# Side-chain recognition between a minibinder and an MTTase N-terminal domain

The target was the MTTase N-terminal domain of tRNA-2-methylthio-N(6)-dimethylallyladenosine synthase from Endomicrobium trichonymphae.

Target sequence: MNYLIETIGCQMNVCDSDMLVSIFSAYGASKANNLSEADVVILNTCSVRSQAEQKAFSYLGRVKEFKQKNPCIKIVVIGCMAERLGPNIKKRFSSVDLIIGAKDIGNAALKIMNLFRT

Starting minibinder, 93 residues: PVEIRATLPDGKVITVYLDLERDKAIAIYDGEEYELEVRLENDRAKRSVKLKGGYTLYVYVRRHKDGYYNVFLVVLDKDKNLIAKEPKRIPIN

Here is the predicted structure of the unmutated complex.
């Protein structure tokens, strides 16, 4: 599994991204450098301000367009914005495969890995 | 050296003594000692060691320009189930 993490937000989001990387590395997953290399794109967001939400929605729009041409890619949204706006994100971006709120961040790596299990 | 402890589901503890100045970590588990070389390359290190009982301990370190290390202990069992994770933030000063 090749993963791409896009982190938008404060220092706490960076710590959550580092935790995901540590667990993915233990499972032998590799970091992707761009969308074309990725099996999963993970948007880790802190939605404290409207600019961060706008950046996150813009990113989701770009990844949605990419997925229309590359339907095997998985899209995951995690973090504070996922906790607060999860249902609205799913309604606006039906292509999102998994939404993991901040309260469930400790299980995020396993939930994401399970997307690729048969 | 910084001490980091990961508690397993059975209540046993893996204790890691991390000495980033000497590029070294020592893990202690169930009366046995395991040495790892932990040298950062491009502000990161990833190392692993197999423990008694079929567990694998992973030590992940990332240096941040804001003056700290993020350290993560990750423990998988013989069936690759995630059985422990332990984050630690270490100031560089």
């Amino acid at each position: 599994m090749n993963y791409l993490i896009e982190t938008i937000g404060c220092q706490m989001n960076v710590c959550d991204s580092d935790m995901l990387v540590s667990i993915f590395s233990a499972y032998g997953a590799s970091k992707a450098n761009n969308l074309s290399e990725a099996d999963v794109v993970i948007l880790n967001t802190c939605s404290v301000r409207s600019q961060a939400e706008q950046k996150a929605f813009s990113y989701l729009g770009r990844v949605k367009e990419f997925k229309q041409k590359n339907p095997c890619i998985k899209i995951v949204v995690i973090g504070c914005m996922a906790e607060r706006l999860g249902p609205n994100i799913k309604k606006r971006f039906s292509s999102v495969d998994l939404i993991i709120g901040a309260k469930d961040i400790g299980n995020a790596a396993l939930k994401i890995m399970n997307l690729f299990r048969t | 050296p910084v001490e980091i402890r990961a508690t397993l589901p059975d209540g046993k503890v893996i204790t890691v003594y991390l000495d980033l100045e000497r590029d070294k970590a020592i893990a202690i588990y169930d009366g046995e000692e395991y040495e790892l070389e932990v040298r950062l390359e491009n502000d990161r290190a990833k190392r692993s060691v197999k423990l008694k009982g079929g567990y694998t301990l992973y030590v992940y370190v990332r240096r941040h320009k804001d003056g700290y290390y993020n350290v993560f202990l990750v423990v998988l069992d013989k069936d690759k189930n995630l059985i422990a994770k332990e984050p630690k933030r270490i100031p560089i000063n």

All structures and shifts in binding described here were computed, not measured, and reflect how a predictive model judged each variant's interface.

## The loop at positions 80 to 82 and the strand before it

Trial 1 changed K to P at binder position 80, and its predicted effect was to reduce binding relative to the starting design, which served as the first baseline. Proline restricts a loop's backbone, but neither design could be placed reliably on the target, so contacts offered no explanation. The change was dropped.

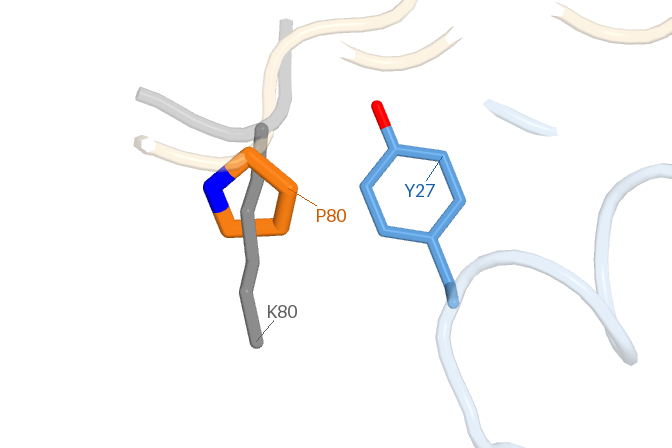
K to P at position 80, with the old side chain in gray, the new one in orange and target Y27 in blue. Throughout, dashed lines are the polar contacts of just the one model drawn; the description keeps to bonds found in a majority of the models.

In trial 2, according to the model, N to L at position 81 probably lowered affinity. A polar loop residue had become hydrophobic, though with the binding geometry still uncertain, the loss could not be traced to any contact. N81 stayed.

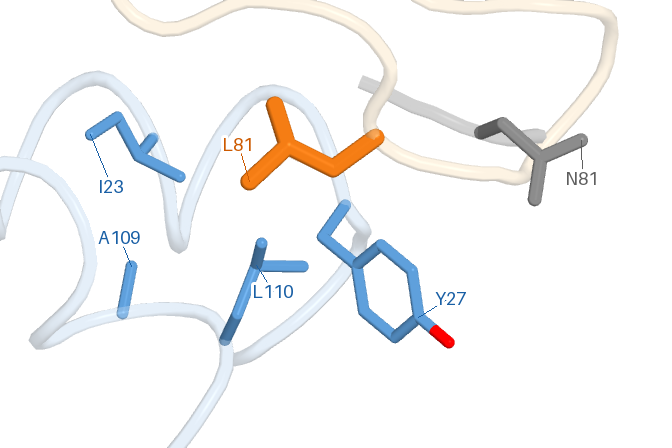
N to L at position 81, shown with target I23, Y27, A109 and L110.

Engineered into the baseline in trial 3, L to F at position 82 loosened predicted binding. The larger, aromatic side chain in the loop left the complex as poorly defined as before, and leucine was retained.

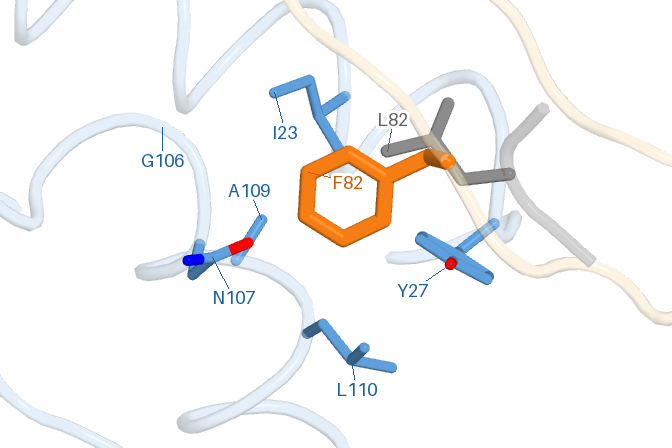
L to F at position 82, shown with target I23, Y27, G106, N107, A109 and L110.

When trial 4 introduced L to N at position 76, the computed verdict for binding was impairment. This put a polar amide in place of a hydrophobic side chain on strand 7. Again there were no trustworthy contacts to compare, and the starting design remained the baseline.

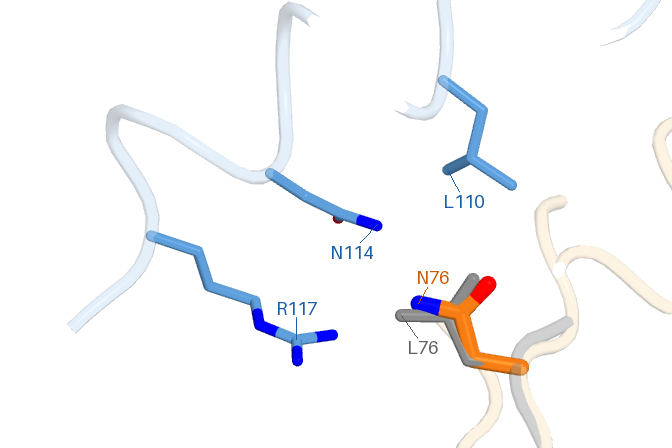
L to N at position 76, with the old binder laid onto the new pose and target L110, N114 and R117 drawn.

## Strands 8, 5 and 6, and the loop at position 80

Trial 5 changed P to R at position 87, and predicted affinity was improved. The binder now took up a well-defined position, with R87 on strand 8 lying against target C15 and M19 and forming a salt bridge with target D16. Arginine offers both a nonpolar stem and a positive tip, while proline lacks the backbone NH that strands use for pairing. Either the new contacts or a more regular strand could have accounted for the gain. This variant became the baseline.

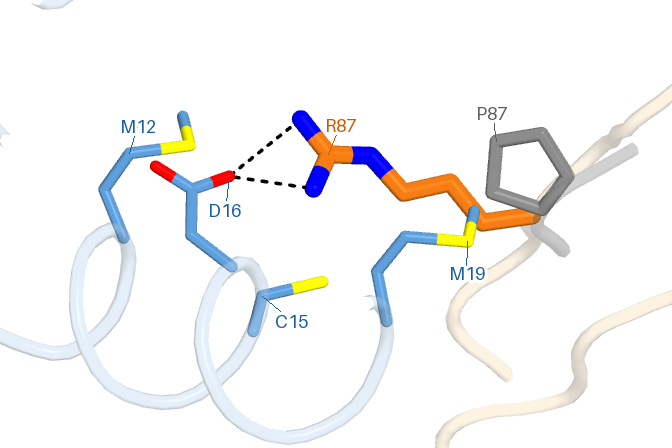
P to R at position 87, shown with target M12, C15, D16 and M19.

With K to F at position 46, in trial 6, the binder was expected to hold the target far less avidly. K46 on strand 5 had rested against target S25, whereas the variant could no longer be placed with confidence. A bulky, rigid ring may have been a poor neighbor for that small polar residue. The change was rejected.

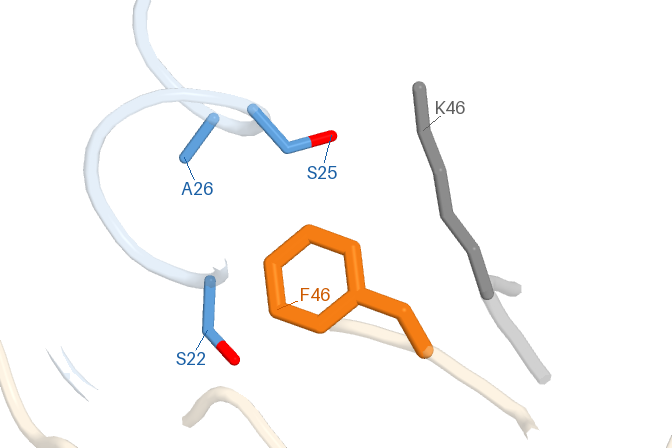
K to F at position 46, shown with target S22, S25 and A26.

What K to L at position 80 did in trial 7 was reduce predicted binding. Both residues made a hydrogen bond to target Y27 through their backbone, so the contacts did not explain the difference. Lysine was kept.

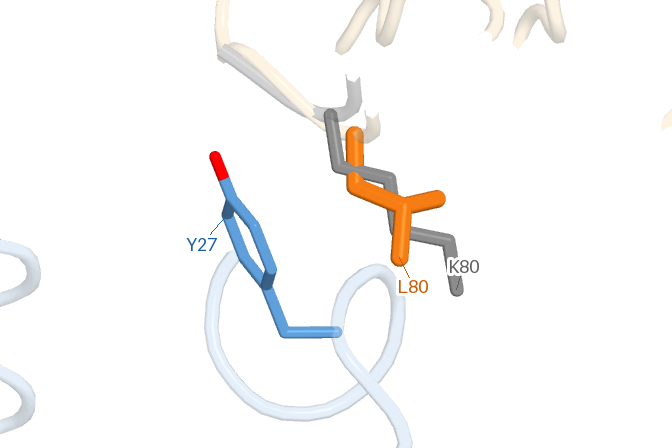
K to L at position 80, shown with target Y27.

In trial 8, the model indicated that H to R at position 64 probably boosted affinity, and by a large margin. H64 on strand 6 had touched target V14 and hydrogen-bonded to target D18. Arginine kept the V14 contact and engaged D18 in a salt bridge, which suggested that a full positive charge suited this carboxylate better than a mostly neutral imidazole. Elsewhere, binder K85 gained contact with target M19, and binder R87 lost contact with target C15. R64 joined R87 in the baseline.

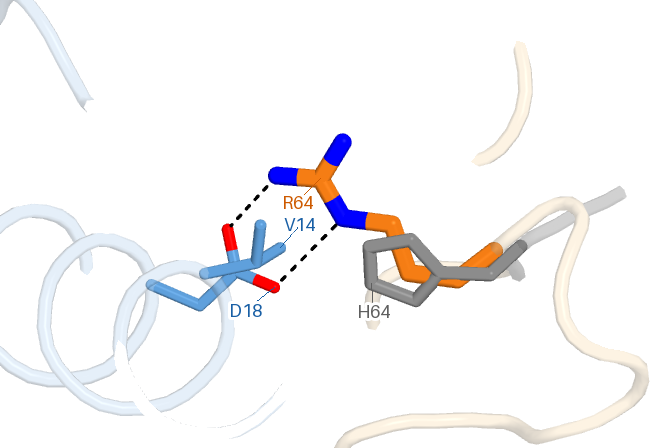
H to R at position 64, shown with target V14 and D18.

Built into this baseline in trial 9, K to P at position 80 roughly preserved predicted binding. The backbone hydrogen bond to target Y27 gave way to packing of the proline against that tyrosine, apparently an even exchange. The same change had been unfavorable in trial 1, so its effect depended on the rest of the design. It was not adopted.

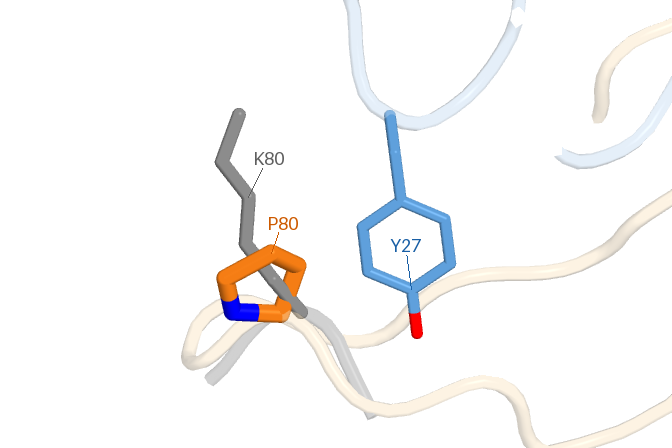
K to P at position 80, shown with target Y27.

When K to F at position 46 was introduced again in trial 10, the modelled verdict was severe impairment. In this baseline K46 hydrogen-bonded to target S25, which a phenylalanine side chain cannot do, and the variant once more lacked a dependable binding geometry. Having R64 did not make the ring tolerable, and K46 stayed.

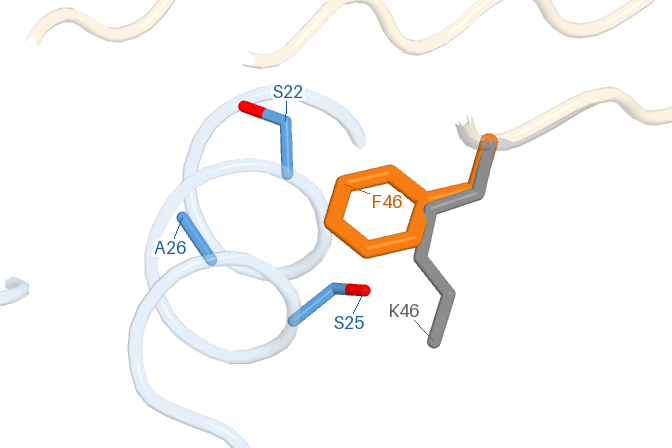
K to F at position 46, with the variant laid onto the earlier design's pose and target S22, S25 and A26 drawn.

## Strands 6 and 7 along the target helix

Trial 11 changed F to D at position 72, and predicted affinity was badly compromised. F72 on strand 7 had spread across target C15, D18, M19 and S22. Aspartate still reached M19 and S22, even hydrogen-bonding to the serine, but left C15 and D18. The likely costs were the lost aromatic surface and a negative charge brought near target D18.

The effects extended beyond the changed residue. Binder R64 lost target V14, and binder D66 lost target Q11. Binder Y60 left target V21 for S25 and formed hydrogen bonds to the target backbone at S22 and A26. These new bonds evidently did not compensate, and F72 was retained.

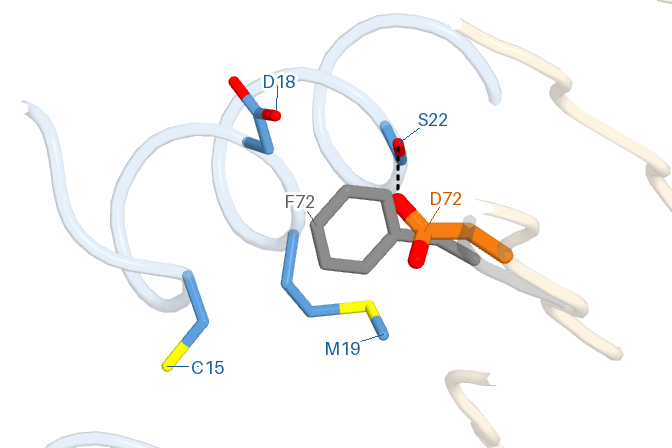
F to D at position 72, shown with target C15, D18, M19 and S22.

With R to N at position 64, in trial 12, the binder was predicted to bind much less avidly. Asparagine is short and neutral, and presumably could replace neither the salt bridge to target D18 nor the packing against target V14. No reliable arrangement of the complex emerged, and the baseline stood.

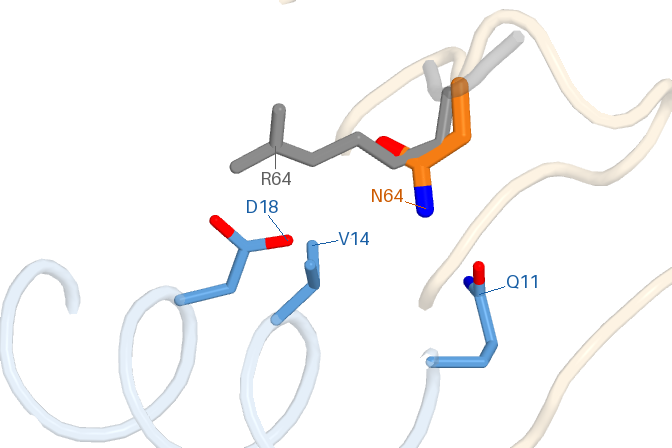
R to N at position 64, shown with target Q11, V14 and D18.

The effect of R to K at position 64, in trial 13, was to reduce computed binding sharply. Lysine kept the salt bridge with target D18 but lost the contact with target V14. Binder N70 also lost its hydrogen bond to D18, binder D66 parted from target Q11, and binder Y60 changed partners as in trial 11.

Charge alone therefore seemed insufficient. Histidine had offered packing without a salt bridge, and lysine a salt bridge without packing. Of the residues tried, only arginine, with its broad, flat guanidinium group, supplied both, and it was kept.

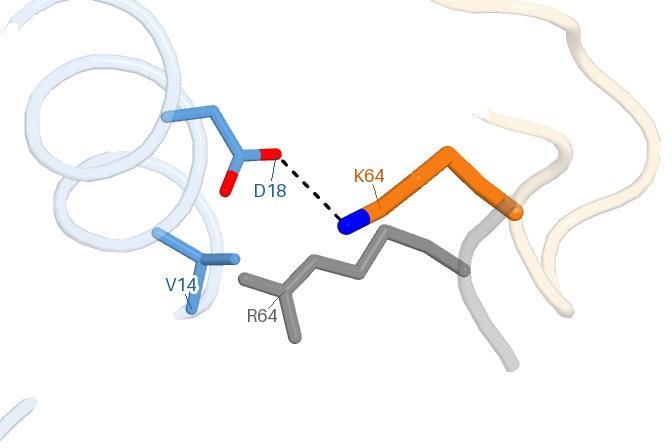
R to K at position 64, shown with target V14 and D18.

## The surface around target A26 and Y27

In trial 14, by the model's estimate, Y to L at position 58 probably lowered affinity a great deal. Y58 on strand 6 had leaned on target A26 and hydrogen-bonded to its backbone. Leucine has neither the reach nor the hydroxyl of tyrosine, which may be why the variant found no convincing placement. The change was discarded.

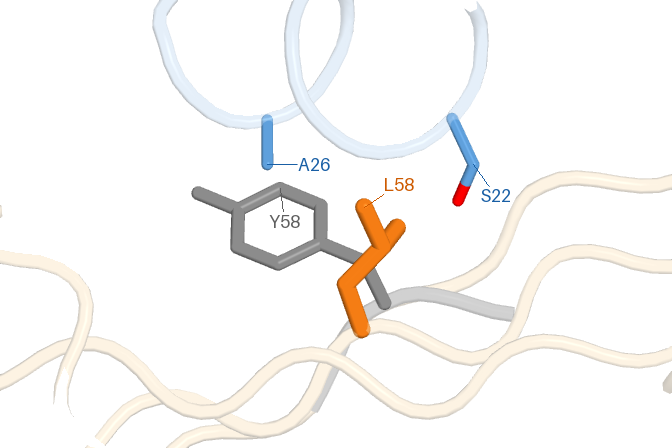
Y to L at position 58, shown with target S22 and A26.

Placed in the baseline in trial 15, L to M at position 76 greatly loosened predicted binding. Methionine touched target A26 and Y27 just as leucine had, but the hydrogen bonds from binder Y58 to the A26 backbone and from the binder K80 backbone to Y27 both disappeared. Binder Y60 shifted as it had in trials 11 and 13. The longer, unbranched side chain may have altered how the sheet sat on the helix, even though its own partners were unchanged. L76 remained.

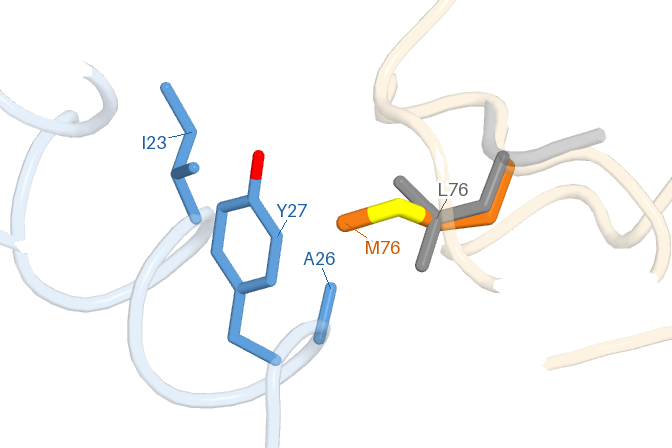
L to M at position 76, shown with target I23, A26 and Y27.

When trial 16 introduced L to I at position 82, the predicted verdict was a large impairment of binding. L82 had nestled against target I23, Y27 and L110 while its backbone hydrogen-bonded to Y27. With isoleucine, the binder's position became uncertain. Since the two residues are isomers, shape was the likely cause, with a branch next to the backbone perhaps disturbing the loop or its fit. Phenylalanine had also fared worse here in trial 3, and leucine was again kept.

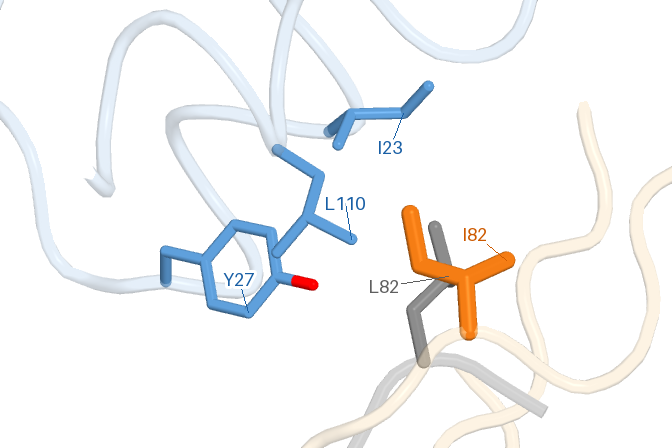
L to I at position 82, shown with target I23, Y27 and L110.

## Positions facing target K31, Y27 and S25

Trial 17 changed R to E at position 44, and modelled affinity was improved. R44 on strand 5 had made no consistent contact with the target, and E44 only grazed target K31. Binder K46 gained packing against target S25 and binder Y60 against target D18, while binder L82 lost target I23 and binder K85 lost target M19.

So marginal a direct contact did not fully explain the gain. Replacing a positive charge with a negative one near a target lysine may have eased repulsion, which can act without close contact. E44 was carried into the baseline.

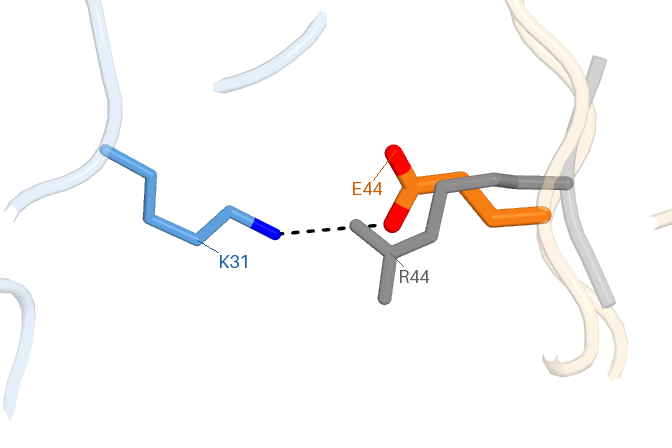
R to E at position 44, shown with target K31.

With K to P at position 80, in trial 18, the binder was expected to bind about as well as before. As in trial 9, proline traded the backbone hydrogen bond to target Y27 for packing against it. With no clear advantage, K80 stayed.

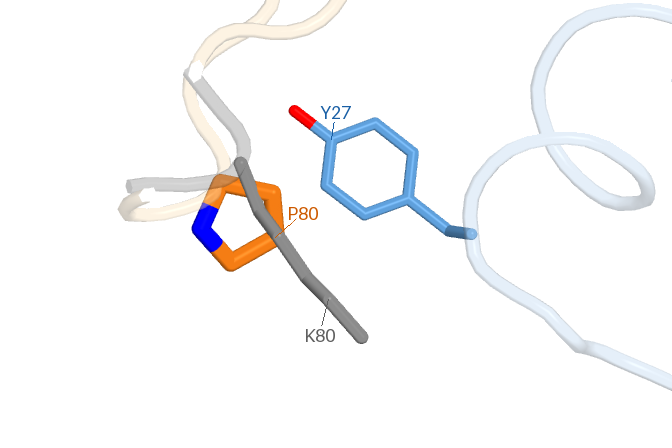
K to P at position 80, shown with target Y27.

What K to S at position 46 did to predicted binding, in trial 19, was essentially nothing. Lysine had lain against target S25, and serine hydrogen-bonded to it instead. Set beside the phenylalanine trials, this suggested that the site accepted polar side chains of quite different lengths and, in this baseline, needed no positive charge. The baseline was left unchanged.

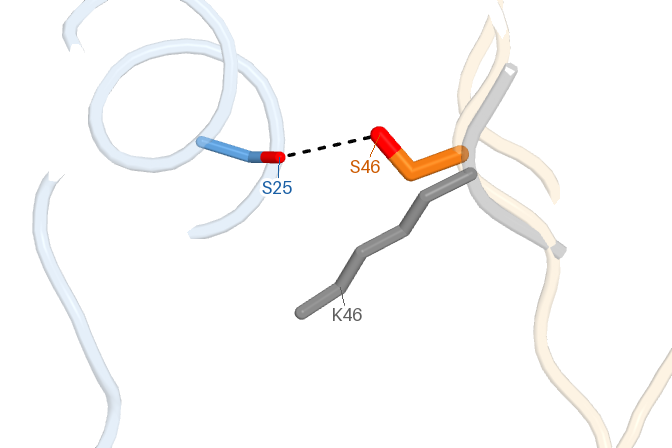
K to S at position 46, shown with target S25.

## The interface as a whole

The best design was the one from trial 17, which combined P to R at position 87, H to R at position 64 and R to E at position 44. Its predicted binding was far better than that of the starting design, and its interface was modelled with confidence.

Final sequence: PVEIRATLPDGKVITVYLDLERDKAIAIYDGEEYELEVRLENDEAKRSVKLKGGYTLYVYVRRRKDGYYNVFLVVLDKDKNLIAKERKRIPIN

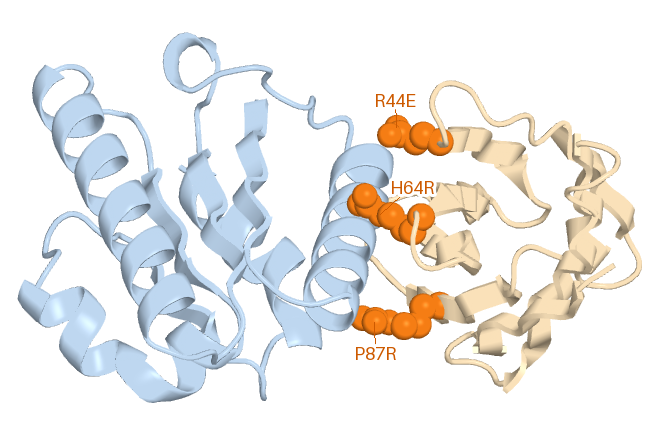
The whole final complex, with the target in pale blue, the binder in pale orange and the side chains that differ from the start as orange spheres.

The predictions favored a binder sheet laid along the target's helical surface from Q11 to Y27. At the acidic end, they favored arginine at binder position 64, for target D18 and V14, and at position 87, for target D16. In the middle, binder F72 provided a broad nonpolar face, accompanied by Y60, N70 and V74, whose contributions were not tested individually. Around target A26 and Y27, the preference was for tyrosine at binder position 58, able to reach the target backbone, and for leucine at positions 76 and 82, the latter also meeting target L110.

At the rim, glutamate was preferred to arginine at binder position 44, near target K31. Position 46 accepted lysine or serine, and position 80 accepted lysine or proline once R64 and R87 were present.

The predictions argued against proline at binder position 87, aspartate at 72, phenylalanine at 46 and leucine at 58, 80 or 81. They also argued against treating similar residues as interchangeable at the main contacts: lysine at 64, methionine at 76 and isoleucine at 82 each kept the charge or hydrophobic character of the favored residue, yet each brought a large loss in predicted binding.